# An antibody Fv against a Streptomyces carboxymuconolactone decarboxylase family protein

The binder covers a patch of helices and connecting loops on a carboxymuconolactone decarboxylase family protein from an unclassified Streptomyces. This surface mixes acidic side chains with prolines, leucines and an arginine. None of these designs has been made or assayed, so every structure and binding effect is a computed prediction.

Target, possibly one domain of the protein: MTDRQRELIILRTAHRRGGSFVYDRHRAIAGSCGLDTRETAATAQALGEHPWADGELALLEASDALAAGEPLPQPLWDRLAGELPPEQLIELLILTGQCATMCATLGALHTPPDGGRTLSDGDSP

Starting Fv: VH: QVQLKESGPGLVQPSQTLSLTCTVSGFLLARYNMNWVRQATGRGLEWMGGVWVDGKIKYNSALKSRLTITRDTSKSQVFLKMHSLQSEDTATYYCARLVDNKDEGRVLYSAWGQGTTVTVSS VL: DIQMTQSPASLSASLGETVTIECRASEDIDDSLAWYQQKPGKSPQLLIYNADFLYTGVPSRFSGSGSGTQYSLKINSLQSEDVASYFCQHGRTKPYTFGGGTKLELK

Backbone model:
């Protein structure tokens, strides 16, 4: 997957999980991953409020389902399995899980939102 | 692949009721705004109305008196019913996915169906 | 209702030329303008939204400009696949209205 695709998945998963530290950190670096300011803001909006390309929309819908702890609806699974090589589909699943775990961990530690870092770490998710 | 497919009768008689179905695939219908737009040779493209994510339905005031739009998200379908057809209702009918950025107050159509042509003749 | 006036109604140009299509709104639409391409026998396809943002997958020879009531679509270095009708559309207030279209043909 491209840096852009990974960043979209991370931002969307963090948004859906309420992981403000992860979201704000990735919002700050989104430009280096190929997202402009408008696209970055759109990851925190309802998906129908921005004209996402169809391939990106599928990734964002998958991120929403996986962030909710749900299996992918069969029509979305069929689309993703038909459009992505198996290694990219596995990457999507692992990345959403890693992001969700990071959000839960930082939430449990009461990590403050953007601008109030209590943990020094340049290698966030 | 995102797909929108309109289906219904190709030929109807004046004064009859038109019923069209838009079946979508490749996205979760419940999360998107869906509109109907028609295209007639003499009138170009005309917004007819639509259903929004929150379930609200809006109509073009010129058509409102004879137009009903509904959806069934469990079937991934949007419906159009229009009464009292006349010859000027001859058109290609599209369903389209509307992007509505509420913060900016701007809309656009990111996906269009294939279109279905309806001819109203006696 | 906001009226959209599109010009010219038809246009002939040669391959490699630059063409410009104009769209005027009857009142300020605050960049709530989209451009669509409709190839013969096909449905419309989004080219440009919010006046000047290029939709994903659209060739960079397309560009939009304008503000307020006056907007333009520009096609640099015309290609044979650009033969189509082009429509502007405002999304400021209901009803959403479309320009009358511009039919682009090759000379």
């Amino acid at each position: 997957m491209t840096d852009r695709q990974r960043e979209l998945i991370i931002l969307r998963t963090a948004h859906r999980r309420g992981g403000s530290f992860v979201y704000d950190r990735h919002r700050a670096i989104a430009g280096s991953c190929g997202l402009d300011t408008r696209e970055t803001a759109a990851t925190a909006q309802a998906l129908g409020e921005h004209p996402w390309a169809d391939g990106e929309l599928a990734l964002l819908e998958a991120s929403d389902a996986l962030a909710a702890g749900e299996p992918l609806p069969q029509p979305l699974w069929d689309r993703l399995a038909g459009e992505l090589p198996p290694e990219q589909l596995i990457e999507l699943l692992i990345l959403t899980g890693q992001c969700a775990t990071m959000c839960a961990t930082l939430g449990a530690l009461h990590t403050p939102p953007d601008g109030g870092r209590t943990l020094s770490d340049g290698d966030s998710p | 692949q995102v797909q929108l497919k309109e289906s219904g009768p190709g030929l109807v008689q004046p004064s009859q009721t038109l019923s069209l179905t838009c079946t979508v695939s490749g996205f979760l219908l419940a999360r998107y705004n869906m509109n109907w737009v028609r295209q007639a040779t003499g009138r170009g493209l005309e917004w007819m109305g639509g259903v929004w994510v929150d379930g609200k339905i809006k109509y073009n005031s010129a058509l409102k008196s004879r137009l009903t739009i509904t959806r069934d998200t469990s079937k991934s379908q949007v419906f159009l019913k229009m009464h009292s057809l006349q010859s000027e209702d001859t058109a290609t009918y599209y369903c389209a996915r509307l992007v509505d950025n509420k913060d900016e107050g701007r809309v656009l159509y990111s996906a269009w169906g294939q279109g279905t042509t309806v001819t109203v003749s006696s | 209702d906001i009226q959209m006036t599109q010009s010219p109604a038809s246009l002939s140009a040669s391959l490699g030329e630059t063409v410009t299509i104009e769209c005027r709104a009857s009142e300020d639409i605050d960049d709530s303008l989209a451009w669509y391409q409709q190839k013969p026998g096909k449905s419309p396809q989004l080219l440009i939204y919010n006046a000047d943002f290029l939709y994903t997958g659209v060739p960079s020879r397309f560009s939009g400009s304008g503000s307020g009531t006056q907007y333009s679509l520009k096609i640099n270095s015309l290609q044979s696949e650009d033969v189509a009708s082009y429509f502007c559309q405002h999304g400021r207030t209901k009803p959403y209205t479309f320009g009358g279209g511009t039919k682009l043909e090759l000379k």

Numbering runs sequentially along each chain. Binder residues are marked VH or VL.

In the starting model, VH CDR-H1 lies against target Glu61, while VH Arg97 pairs with target Asp54. CDR-H3 follows the target from Gly48 to Pro51, and VL touches target Pro51, Ala53 and Arg38. Each mutant is built on the best design so far and compared with it.

## The edges of the VH site

The first mutant changes VH arginine 106 to tyrosine. This CDR-H3 arginine sits near target Arg38, a like charge. Predicted binding is essentially unchanged, and the starting design stays.

The tyrosine only grazes target Glu49, His50 and Pro51. VH Asn101 gains a hydrogen bond to the target Glu49 backbone and VH Asp103 gains one to target Gln45, while VH Ser110 loses its packing on target Pro51. The repulsion may have been weak, or the gains and losses may cancel.

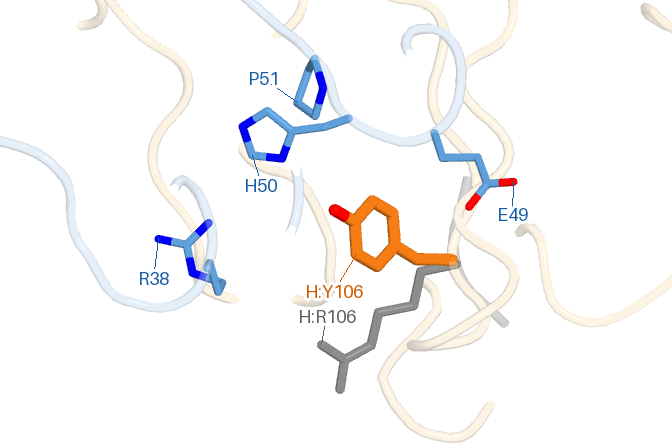
VH arginine 106 to tyrosine, with the old side chain gray, the new one orange, and target Arg38, Glu49, His50 and Pro51 blue. The close-ups each come from a single predicted structure, whose polar contacts are dashed; some don't hold up in repeat predictions, and the text doesn't count them.

Next comes VH isoleucine 57 to threonine, at a CDR-H2 position with no consistent target contact. The predicted effect is about neutral, so the replacement is not kept. Threonine makes no steady contact either, which probably explains the result. The bond from VH Asp103 to target Gln45 appears again, without evident benefit.

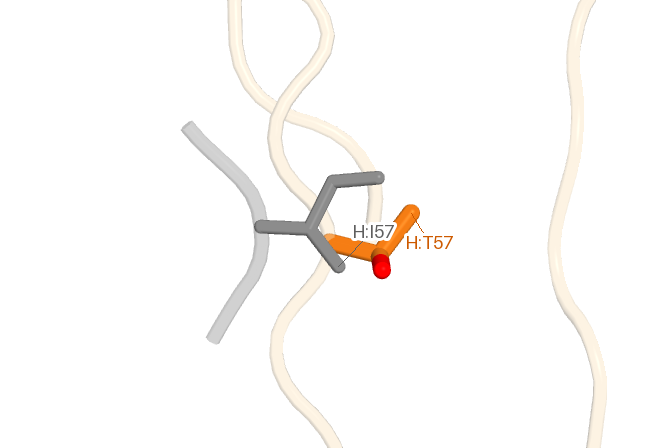
VH isoleucine 57 to threonine, with no target residue near enough to draw.

## Around target Glu61 and Arg38

One mutant combines VH tyrosine 32 to asparagine, VH glutamate 104 to lysine and VL phenylalanine 53 to tyrosine. VH Tyr32 rests against target Leu47, Gly48, Leu57 and Glu61, and hydrogen-bonds to Glu61. VH Glu104 forms a salt bridge with target Arg38, which VL Phe53 also lies against. Predicted affinity rises, and all three replacements carry forward.

VH Asn32 keeps the hydrogen bond but gives up the packing. VH Lys104 has no steady partner, and VL Tyr53 still covers target Arg38. Elsewhere, VH Leu28 gains contact with target Pro75 and Leu76, and VH Asp103 approaches the like-charged target Glu49. A smaller residue at VH 32 may let CDR-H1 settle differently, but no single replacement can take the credit.

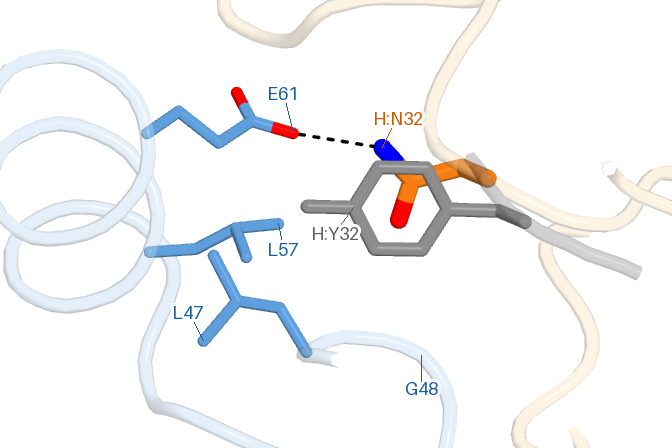
VH tyrosine 32 to asparagine, beside target Leu47, Gly48, Leu57 and Glu61.

The next replacements are VH leucine 28 to valine, VL tyrosine 49 to arginine and VL tyrosine 53 to glutamate. VH Leu28 touches target Glu61, Pro73, Pro75 and Leu76, and its backbone hydrogen-bonds to Glu61. VL Tyr49 lies on target Pro51, and VL Tyr53 on target Arg38. This mutant is far inferior by the score and is dropped.

The model finds no reliable binding arrangement, so there are no new contacts to read. Shortening the leucine and exchanging two rings for charges could each cost packing.

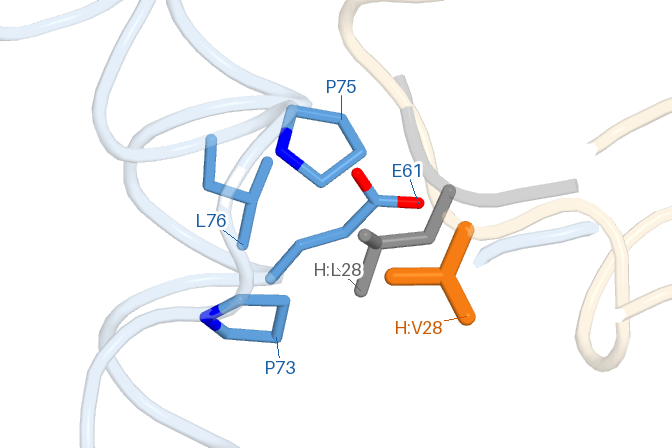
VH leucine 28 to valine, laid onto the earlier pose near target Glu61, Pro73, Pro75 and Leu76.

Another mutant changes VH leucine 28 to lysine, VH aspartate 103 to leucine and VH serine 110 to aspartate. Leu28 occupies the patch just described, Asp103 is near target Glu49, and Ser110 brushes target Pro51. Predicted binding is greatly reduced, and the set is discarded.

Its placement on the target is uncertain. Removing the like-charge pair might help, but the other replacements put charges beside nonpolar prolines, where shedding water is likely to be costly.

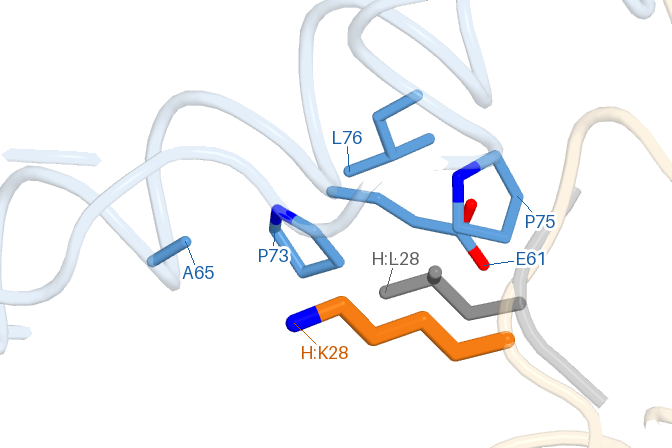
VH leucine 28 to lysine, superimposed on the earlier pose with target Glu61, Ala65, Pro73, Pro75 and Leu76.

VL tyrosine 53 to aspartate, made alone, replaces the ring lying against target Arg38. The predicted effect is negative, so tyrosine stays. The aspartate does form a salt bridge with that arginine. An exposed ion pair competes with water, however, and probably offers less than a ring, which can cover the arginine's flat guanidinium group and attract its charge.

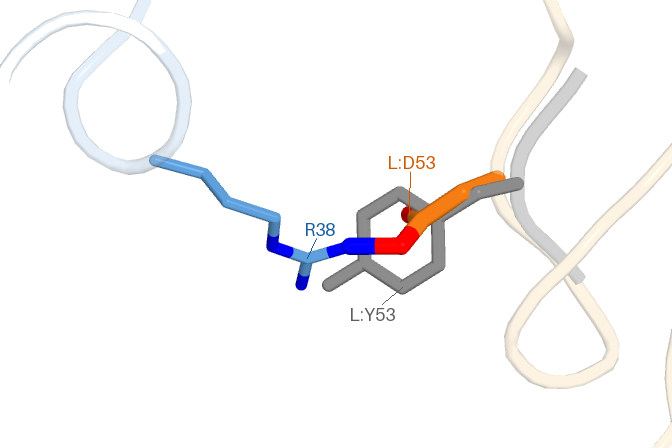
VL tyrosine 53 to aspartate, next to target Arg38.

## Target Asp54, Pro51 and their surroundings

Here VH arginine 97 to asparagine accompanies VL tyrosine 53 to phenylalanine and VL tyrosine 55 to histidine. The old residues respectively pair with target Asp54, cover target Arg38 and rest on target Pro51. Predicted affinity falls sharply, and none of the three is retained.

No dependable complex emerges. The starting design accommodated phenylalanine at VL 53, so the missing positive charge or the smaller, more polar ring at VL 55 seems a likelier cause.

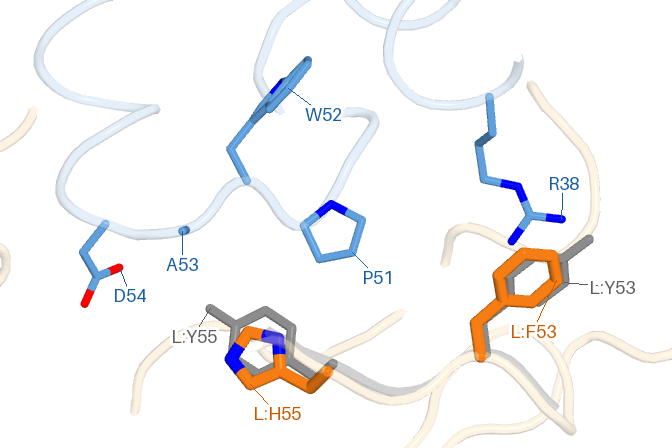
VL tyrosine 55 to histidine and VL tyrosine 53 to phenylalanine, placed in the earlier pose with target Arg38, Pro51, Trp52, Ala53 and Asp54.

The following mutant has VH valine 99 to aspartate, VH leucine 108 to glutamine and VL tyrosine 55 to threonine. All three old side chains touch target Pro51, and VH Val99 also meets target Glu49 and His50. By the score it is much inferior, and it is set aside.

The model cannot place it with confidence. A proline ring offers a hydrocarbon surface and no hydrogen-bond donor, so these polar replacements probably suit it poorly. Aspartate may also repel target Glu49.

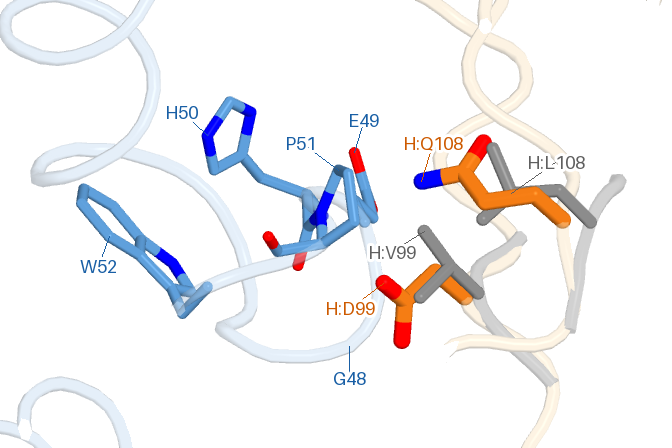
VH valine 99 to aspartate and VH leucine 108 to glutamine, laid onto the earlier pose beside target Gly48 through Trp52.

VH arginine 97 to threonine changes only the partner of target Asp54. The predicted effect is strongly negative, and arginine remains. No trustworthy pose is found. Threonine lacks both the charge and the reach of arginine, as did asparagine earlier, suggesting that this salt bridge helps anchor the Fv.

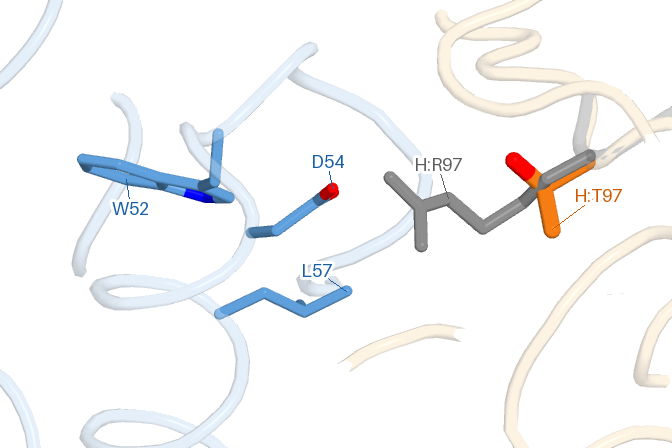
VH arginine 97 to threonine, shown in the earlier pose with target Trp52, Asp54 and Leu57.

VL tyrosine 53 to glutamine again alters the residue covering target Arg38. Predicted binding is severely reduced, so this replacement is also left behind. The binding geometry becomes uncertain. Glutamine has neither tyrosine's ring nor aspartate's negative charge, which may be why it fares worse than both.

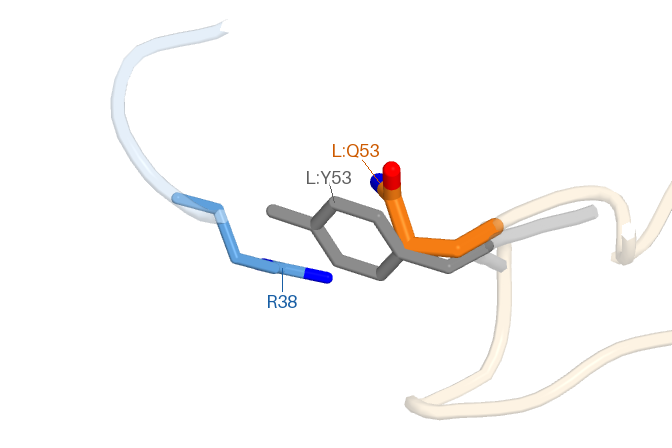
VL tyrosine 53 to glutamine, superimposed on the earlier pose beside target Arg38.

## Along CDR-H1 and CDR-H3

VH leucine 28 to phenylalanine comes with VH asparagine 101 to aspartate and VH serine 110 to threonine. Leu28 sits against target Glu61, Pro73, Pro75 and Leu76, while Asn101 and Ser110 lightly touch target Glu49 and Pro51, respectively. Predicted affinity falls steeply, and the best design so far stands.

There is no convincing complex to inspect. The rigid phenylalanine may fit the leucine's site badly, or the new aspartate may repel target Glu49, but these effects cannot be separated.

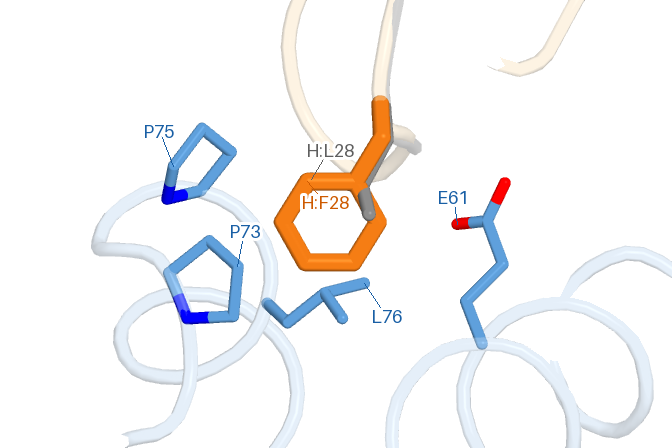
VH leucine 28 to phenylalanine, placed in the earlier pose among target Glu61, Pro73, Pro75 and Leu76.

Another combination is VH valine 99 to tyrosine, VH asparagine 101 to leucine and VL tyrosine 53 to histidine. VH Val99 nestles against target Glu49, His50 and Pro51, VH Asn101 grazes target Glu49, and VL Tyr53 covers target Arg38. The result is far inferior by the score and is not carried forward.

Its pose is unresolved. Tyrosine may be too bulky at VH 99, leucine cannot offer a side-chain hydrogen bond, and histidine is generally a weaker partner for a cation than tyrosine.

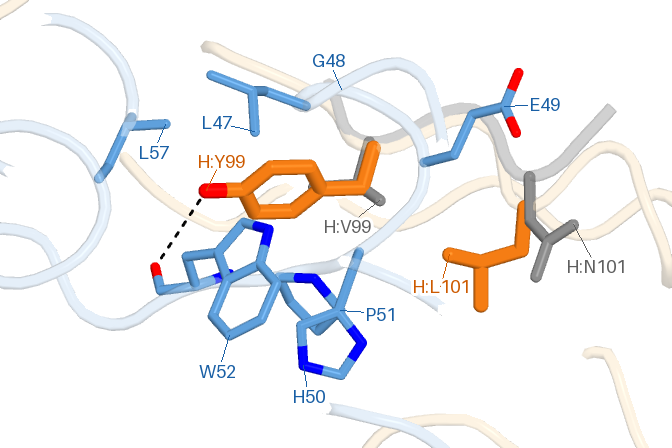
VH valine 99 to tyrosine and VH asparagine 101 to leucine, with target Leu47 through Trp52 and Leu57.

The next mutant changes VH arginine 31 to serine. This arginine paired with target Asp64 at the start, but in the best design so far it lies near the like-charged target Arg16. Predicted binding is improved, and serine is kept.

Ser31 hydrogen-bonds to target Glu61. The gain belongs to this one replacement, and probably reflects both relief of repulsion and a short hydroxyl donor well placed for the carboxylate.

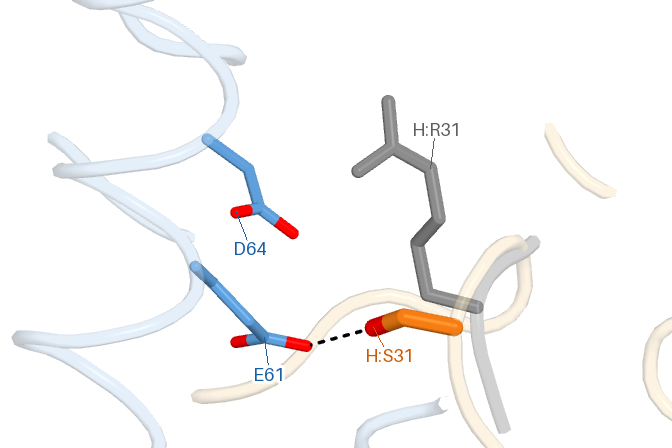
VH arginine 31 to serine, near target Glu61 and Asp64.

## Where VH and VL meet over target Pro51

This mutant combines VH leucine 98 to alanine, VH serine 110 to threonine and VL tyrosine 49 to tryptophan. VH Leu98 skims target Gly48, VH Ser110 now has no consistent contact, and VL Tyr49 rests on target Pro51. The predicted effect is positive, and all three are retained.

VH Ala98 still only skims target Gly48, but VH Thr110 packs against target Pro51, and VL Trp49 spans target Arg38, His50 and Pro51. VH Asn33 and Asn101 gain hydrogen bonds to the backbones of target Gly48 and Glu49, respectively, and VH Arg97 adds contact with target Leu57.

The broader ring and extra methyl group plausibly enclose the proline more fully, though their contributions are not isolated. VH Thr110 also appeared in a much poorer mutant, so a combination's result is no verdict on each member.

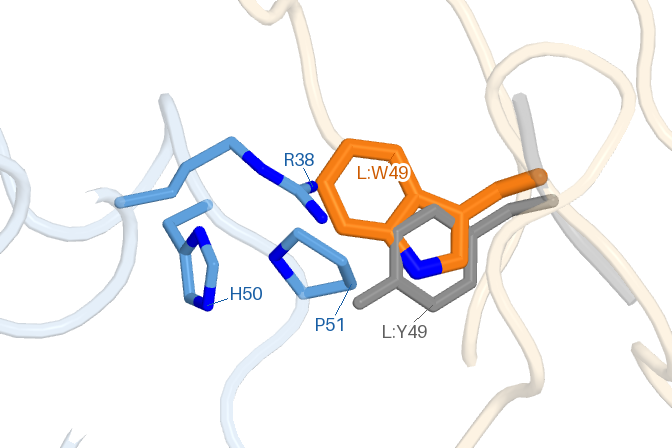
VL tyrosine 49 to tryptophan, with target Arg38, His50 and Pro51.

## What the target asks of a binder

That last mutant is the best overall, far superior to the start by the score, with a confidently modelled interface. It carries VH Ser31, Asn32, Ala98, Lys104 and Thr110, together with VL Trp49 and Tyr53.

Final Fv: VH: QVQLKESGPGLVQPSQTLSLTCTVSGFLLASNNMNWVRQATGRGLEWMGGVWVDGKIKYNSALKSRLTITRDTSKSQVFLKMHSLQSEDTATYYCARAVDNKDKGRVLYTAWGQGTTVTVSS VL: DIQMTQSPASLSASLGETVTIECRASEDIDDSLAWYQQKPGKSPQLLIWNADYLYTGVPSRFSGSGSGTQYSLKINSLQSEDVASYFCQHGRTKPYTFGGGTKLELK

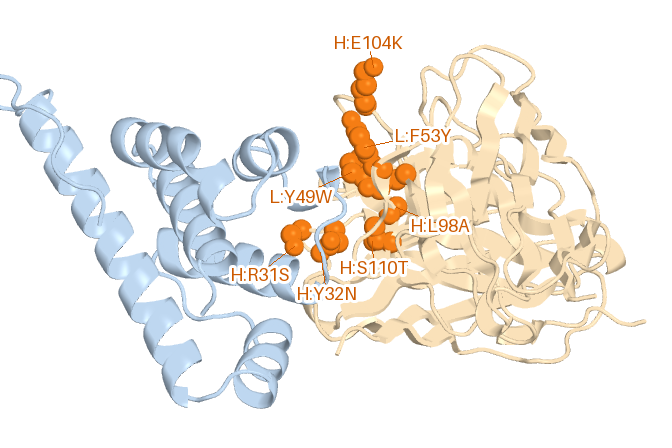
The whole final complex, with the target pale blue, the binder pale orange and the side chains that differ from the start as orange spheres.

The predictions favor arginine at VH 97 opposite target Asp54, and an aromatic ring such as tyrosine at VL 53 against target Arg38. These positions have direct support from single replacements, as does serine at VH 31, which joins VH Asn32 in bonding to target Glu61.

With evidence only from combinations, they also favor surrounding target Pro51 with nonpolar surface from VH Val99, Leu108 and Thr110 and VL Trp49 and Tyr55, and keeping VH Leu28 against target Pro73, Pro75 and Leu76. Hydrogen bonds to the backbone of target Gly48 and Glu49 complete the modelled site.

The predictions argue against short neutral residues at VH 97, against trading the VL 53 ring for a polar or acidic group, and, less certainly, against charges beside the target's prolines. A possible salt bridge is not enough reason to give up good packing.